Designing a minibinder against CysA

The target is CysA from Bacillota, the ATP-binding protein of a sulfate/thiosulfate importer. The sequence used here may cover just one domain of it.

Target sequence: MPNPKLEIINVSMKYHTLSGETEAVHDFSLIVDEGEFISIVGPSGCGKSTILSMISGLLKPSSGKIFLDGMPITGTTSKIGYVFQKDVLFEWRTIEQNVMLGLEIQHQTTPEQKTLVYDMLEKYGLLSFKNYYPRQLSGGMRQRVALIRTLATNPDLLLLDEPFSALDYQTRLAVSDEISTILKQEQKTAVLVTHDISDVIYSS

Starting minibinder, 76 residues: MTEEEIFEAKKKRVRELIKKYKKKYGTKYNNVLDIVLLILKDKDSEKVIQKVFIFIMFAFDKELYKILKEIYKILQ

Structure prediction before any mutation:
């Protein structure tokens, strides 16, 4: 039996304020197998982003444990990719410069890595736009670029934080299908949070 | 102070912090720190904070991670 890719065991998160204690997450458990897509649906403010912050290692749970590939999450890791509600592209950088960002930070901008990024841009219909700036792309194209930027460092787990909610309804459906296809083709494990059940994606 | 004035004060604190880190580490982190300085020119506080978070998620150098987390905390 292979180990789960992500294992969340009875995780809680409490915040202390002047008026008392607020519990953002209560006794949450989840198991995600390799290659699996899991969607967490709930209303705004129900702790979804707190859960993602704890999985990413940015926030330590008040109680419980989180394991990635059987190892405790201890903060600093390049193995987790994060995709925001907004594409968060850098407007003064070209598409190529945006997708290369992670490799630049990690000092991994070899010709081999550049070729892999170009291959991914071509595979997903964006290579001809590599010298464009984000303002020249549609919202759906920008979300694909943001996903490719995250995938370029080959993360073990993807966290998607309301990735479609800034798009109009017609664009949302199309982009959701495109993102799902990319994640399946790249065989990525992913956790998506959303307040809209129509954004749900899942593994085949 | 307005929310905008508060955030501009936070940006000033971050610029001062970056100057200290450039003195401490020389040019080692300039490629990242100079981009952070460009990010701070945007008036949209949400965009600034999210772009700094992107750098945290890509950092694998433990010291750069600490620097970026400190910057992120100031901007929050």
């Amino acid at each position: 039996m292979p180990n789960p890719k992500l294992e969340i065991i009875n995780v809680s998160m409490k915040y202390h304020t002047l008026s008392g204690e607020t519990e953002a997450v209560h006794d949450f458990s989840l198991i995600v197998d390799e290659g699996e897509f899991i969607s967490i649906v709930g209303p705004s403010g129900c702790g979804k982003s707190t859960i993602l912050s704890m999985i990413s290692g940015l926030l330590k749970p008040s109680s419980g444990k989180i394991f990635l590939d059987g190892m405790p999450i201890t903060g600093t890791t390049s193995k987790i990719g994060y995709v925001f509600q907004k594409d968060v592209l850098f407007e003064w950088r070209t598409i190529e410069q945006n997708v290369m960002l992670g490799l630049e930070i990690q000092h991994q901008t070899t010709p081999e890595q550049k070729t892999l990024v170009y291959d991914m841009l071509e595979k997903y219909g964006l290579l001809s736009f590599k010298n464009y700036y984000p303002r020249q792309l549609s919202g759906g194209m920008r979300q694909r670029v943001a996903l490719i930027r995250t995938l370029a460092t080959n993360p073990d787990l993807l966290l998607l934080d309301e990735p479609f909610s800034a798009l109009d309804y017609q664009t949302r459906l199309a982009v959701s299908d495109e993102i799902s296809t990319i994640l399946k083709q790249e065989q990525k494990t992913a956790v998506l949070v959303t307040h809209d059940i129509s954004d749900v994606i899942y593994s085949s | 102070m307005t929310e905008e004035e508060i955030f501009e004060a936070k940006k000033k604190r971050v610029r001062e912090l970056i100057k200290k880190y450039k003195k401490k580490y020389g040019t080692k982190y300039n490629n990242v720190l100079d981009i952070v300085l460009l990010i701070l020119k945007d008036k949209d506080s949400e965009k600034v904070i999210q772009k700094v978070f992107i750098f945290i998620m890509f950092a694998f150098d433990k010291e750069l991670y600490k620097i970026l987390k400190e910057i992120y905390k100031i901007l929050q």

The site on CysA combines nonpolar loop residues (L58, F84, V88, F90 and W92) with strand residues I80 and Y82 and a helical surface that includes L101, G102, I105, Q106 and R149. The binder meets it mainly with helices 2 and 3, with some help from helix 4.

All structures and effects described here come from computer predictions of the complex, and none is measured. Each variant is made from the baseline, meaning the best design so far, and compared with it. Mutations are always in the binder.

1. What does F53Y do in binder helix 3? Computed binding goes down. The phenylalanine lies against target L58, Y82 and F84, and tyrosine keeps these neighbors while adding a hydrogen bond to target S56. A hydroxyl must shed water to enter an interface, and the new bond may not repay that cost.

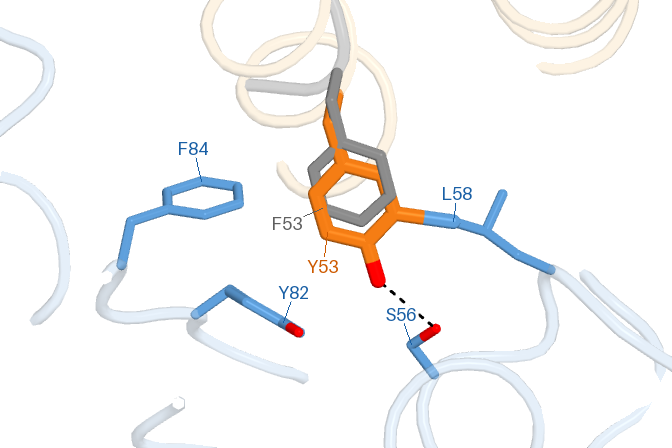
F53Y is shown with the old side chain in gray, the new one in orange, and target S56, L58, Y82 and F84 in blue. Throughout, dashed lines are the polar contacts of just the one model drawn; the text counts only contacts that most of the models share.

2. How does M57K fare, one turn along the same helix? It lowers computed binding. Methionine rests against target S56 and Y82, whereas lysine touches I80 and hydrogen bonds to the S56 backbone. Elsewhere, binder E46 loses its salt bridge to target K86, and binder I54 and F58 lose contact with target F84 and R149, respectively. A charge may sit poorly in this partly nonpolar spot.

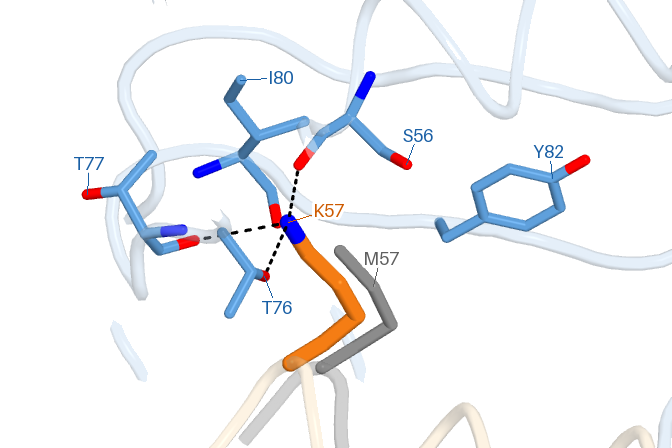
M57K appears with target S56, T76, T77, I80 and Y82.

3. What happens with F58T, at the end of helix 3? Computed binding drops sharply. In the baseline, F58 nestles among target G102, I105, R149 and T153, and its backbone hydrogen bonds to Q106. The variant cannot be placed reliably on the target, so its contacts are unknown. Threonine is probably too small and polar to replace the ring.

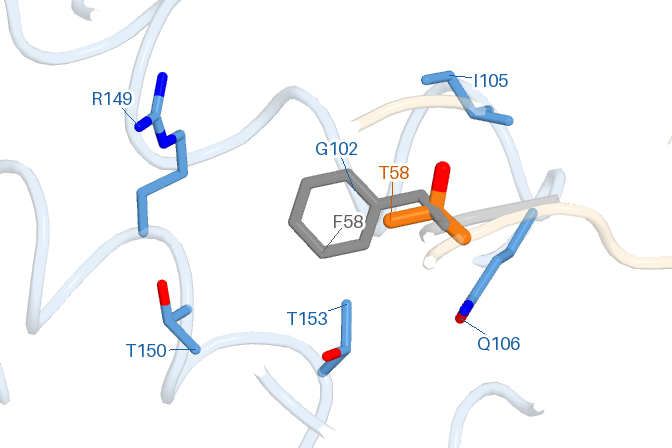
F58T is drawn among target G102, I105, Q106, R149, T150 and T153.

4. And what of E46F+F58P, both in helix 3? Computed binding falls, and the starting design remains the baseline. The mutations remove the acid that pairs with target K86 and the ring that lies by target G102 and I105. Proline also tends to disrupt helices. With an uncertain modelled complex and two simultaneous changes, the loss cannot be divided between them.

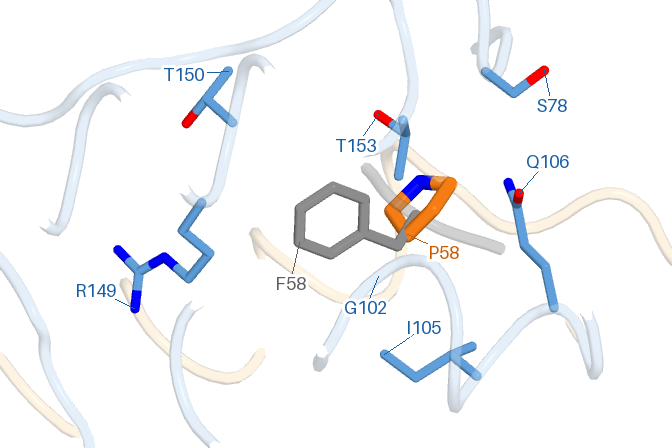
F58P is shown near target S78, G102, I105, Q106, R149, T150 and T153.

5. Does V52I, which adds a carbon to a helix 3 side chain, make a difference? Computed binding stays about level, so V52 is retained. Neither side chain makes lasting contact with the target. Binder I56 and Y65 gain contacts with target L58 and G75, respectively, while the salt bridge from binder E46 disappears, with no clear net effect.

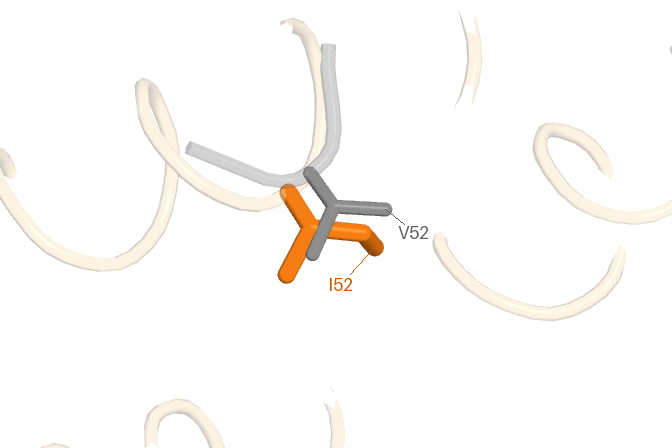
V52I is shown with no target residue close enough to be drawn.

6. What comes of N31F in helix 2? Computed binding goes up, and this variant becomes the baseline. Asparagine only grazes target E104 and H107, but phenylalanine settles against L101, E104 and I105. The ring plausibly covers nonpolar surface that the small amide leaves open. Elsewhere, binder I56 and Y72 now reach target L58, and binder Y65 meets target G75.

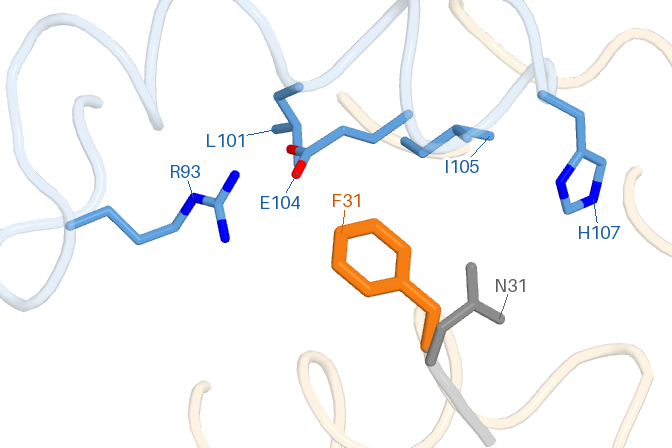
N31F appears beside target R93, L101, E104, I105 and H107.

7. How does the design respond to D61Y, in the loop after helix 3? Its computed binding goes down. Aspartate has no consistent partner on the target, while tyrosine leans on target Q106 and H107 and hydrogen bonds to the Q106 backbone. Binder Y65 loses its packing against target G75, but the contacts do not clearly explain the decline.

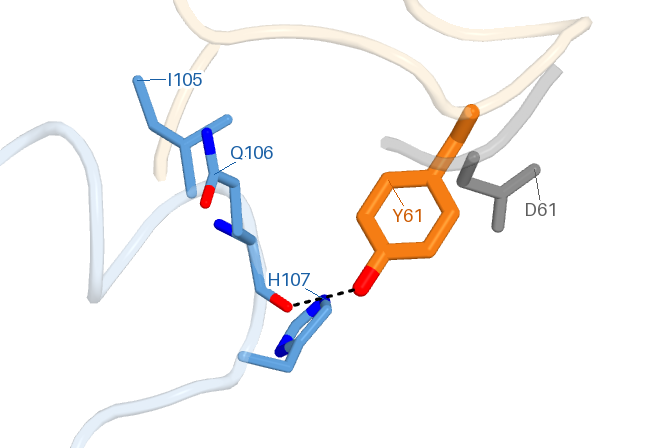
D61Y is drawn with target I105, Q106 and H107.

8. What about K47L+Y65L, in helices 3 and 4? The pair raises computed binding, and both mutations enter the baseline. L47 brushes target K86, where lysine has no lasting contact. L65 only skims target T76, giving up the tyrosine's fit against G75 and T76 and its hydrogen bond to the G75 backbone. Binder M57 gains target I80, while binder F31 and K69 lose target I105 and L58, respectively. Removing a positive charge near K86 may help, but neither mutation is tested alone.

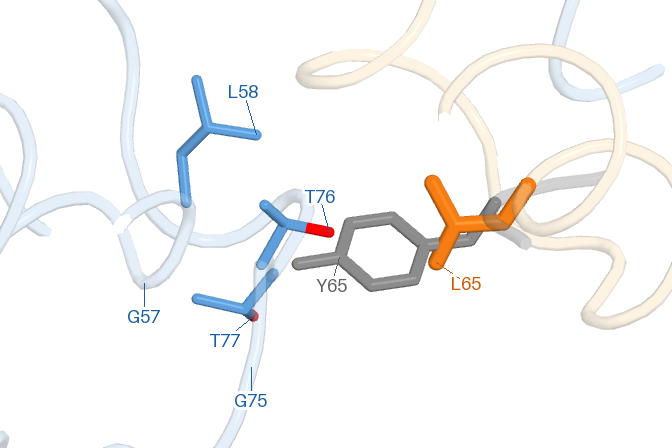
Y65L is shown with target G57, L58, G75, T76 and T77.

9. What is the effect of L38E in helix 2? Computed binding is essentially unchanged, and the baseline keeps leucine. Both side chains lie against target W92. Glutamate's methylene groups may supply enough contact with the ring while its charged tip stays in water.

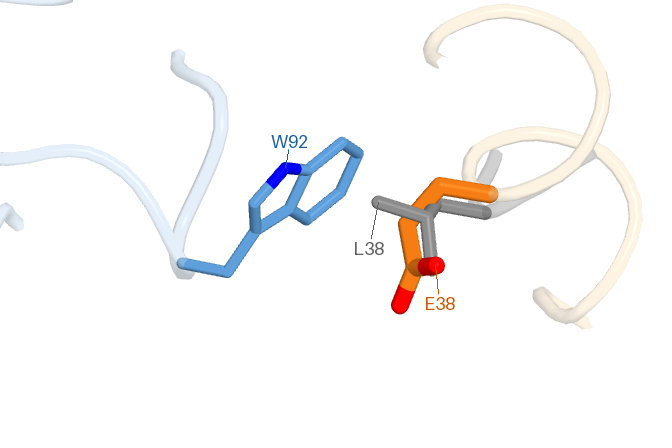
L38E appears next to target W92.

10. Back in helix 3, how does M57T compare? Computed binding declines. In this baseline methionine reaches target S56, T76 and I80, whereas threonine makes only glancing contact with T77, S78, I80 and Y82. Together with M57K, this suggests that the position needs both length and nonpolar character.

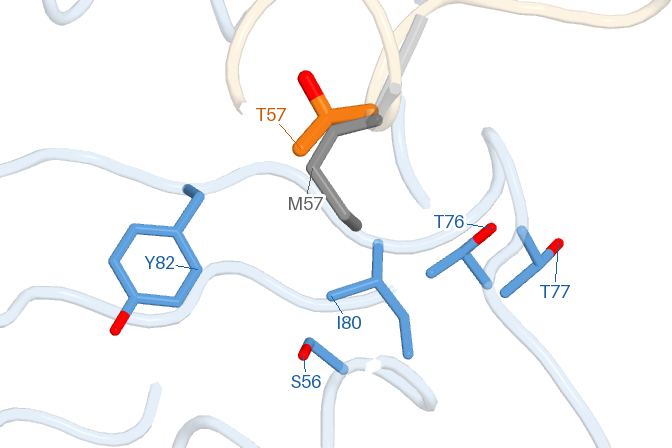
M57T is drawn near target S56, T76, T77, I80 and Y82.

11. What follows from L38V+Q50I, in helices 2 and 3? There is a large fall in computed binding. Binder position 38 still touches target W92, and position 50 still touches F84 and V88, although binder I35 parts from target F90. Both new side chains branch close to the backbone, which may strain the helices or shift their fit. The contacts alone do not account for so large a loss, or show which mutation causes it.

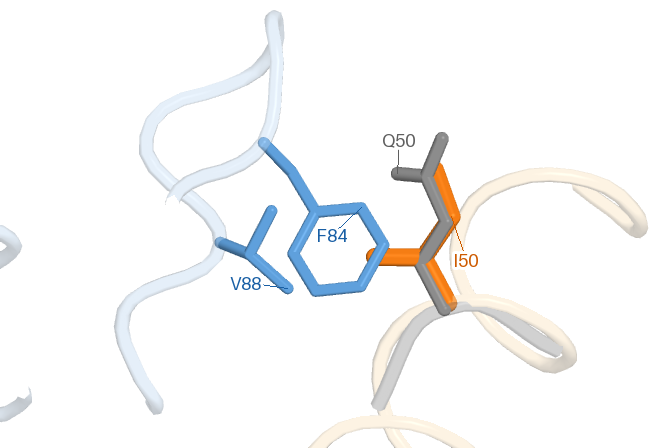
Q50I is shown beside target F84 and V88.

12. How do two bigger side chains, L38F+A59W, perform? Computed binding goes down steeply. F38 keeps the leucine's contact with target W92. In the loop after helix 3, alanine lightly touches target I105, and tryptophan merely skirts T76, T77, S78 and Q106. Binder V32 loses target I105, and binder F60 loses target S78. The added bulk may displace these neighbors, though either mutation could be responsible.

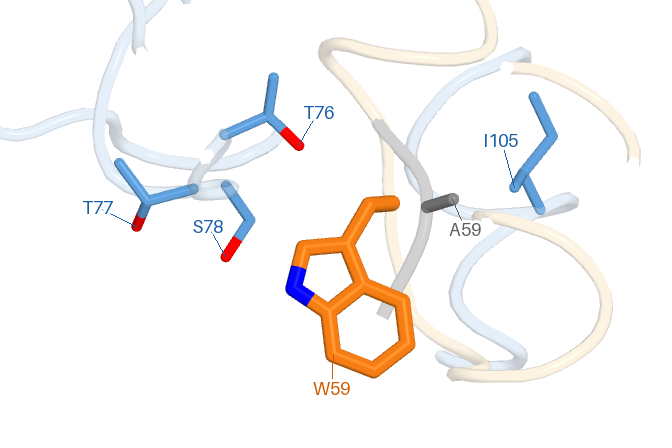
A59W appears with target T76, T77, S78 and I105.

13. Where does F31A+K51V, in helices 2 and 3, leave the design? It ends up far below the baseline in computed binding. Alanine gives up the ring's contacts with target L101 and E104. Lysine stretches across target V88 and F90, but valine reaches only F90, and binder I39 loses its own contact with that residue. A cost for removing F31 would agree with variant 6, yet shortening K51 may matter too.

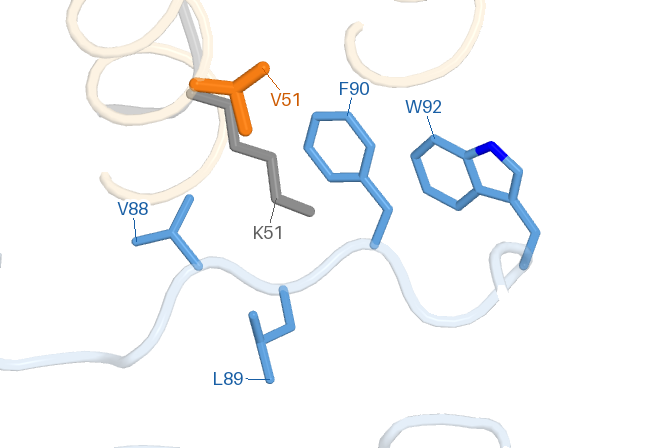
K51V is drawn with target V88, L89, F90 and W92.

14. What does F55L do within helix 3? Computed binding rises, making this variant the baseline. Phenylalanine touches target F90, L101 and I105, while leucine keeps only F90, and binder I54 also loses target V88. These losses do not explain the gain. One possibility is that a smaller side chain, well suited to a helix, lets its neighbors settle with less strain.

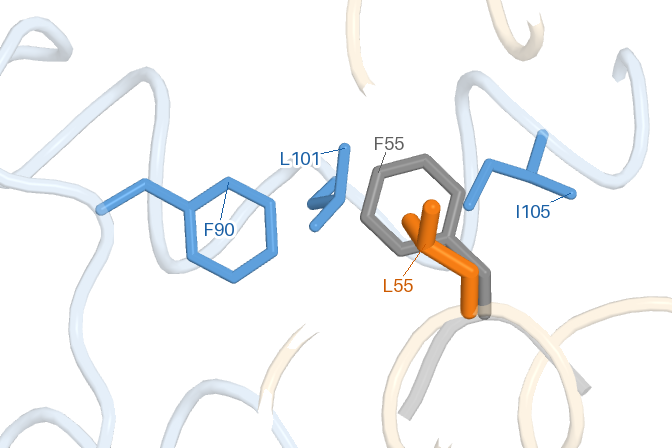
F55L is shown near target F90, L101 and I105.

15. Does L47A, early in helix 3, change anything? Computed binding holds about steady, and L47 stays. Leucine rests against target K86 in this baseline, and alanine loses that contact. Meanwhile binder I54, I56 and M57 pick up target V88, L58 and T76, respectively. The leucine contact appears either dispensable or offset by these shifts.

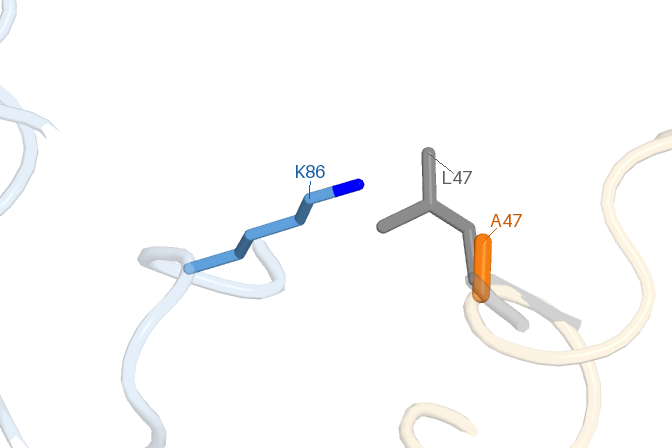
L47A appears beside target K86.

The best design is variant 14, which carries N31F+K47L+F55L+Y65L. Its computed binding is far above that of the start, and its interface is predicted with confidence.

Final sequence: MTEEEIFEAKKKRVRELIKKYKKKYGTKYNFVLDIVLLILKDKDSELVIQKVFILIMFAFDKELLKILKEIYKILQ

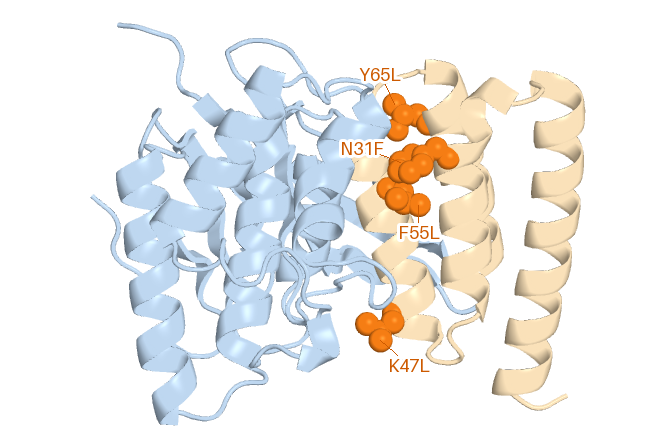
The final complex shows the target in pale blue and the binder in pale orange, with side chains that differ from the start as orange spheres.

For this target, the predictions favor a largely nonpolar face on binder helices 2 and 3. The clearest preferences are phenylalanine at 58 against target G102, I105 and R149, phenylalanine at 31 against L101 and E104, and a ring without a hydroxyl at 53 against L58, Y82 and F84. Position 57 suits a long, uncharged methionine near target I80, and position 55 does better with leucine than phenylalanine beside target F90. Binder I35, I39, Q50, K51 and I54 complete the cover over target F84, V88 and F90.

Leucines at binder positions 47 and 65 are favored as a pair, although 47 also accepts alanine, and 38 accepts leucine or glutamate. The predictions argue against removing the ring at 58, placing lysine or threonine at 57, or introducing tyrosine at 53 or 61, even when that adds a hydrogen bond. They also strongly disfavor the tested combinations that add branching near the backbone at 38 and 50, enlarge 38 and 59, or shorten 31 and 51.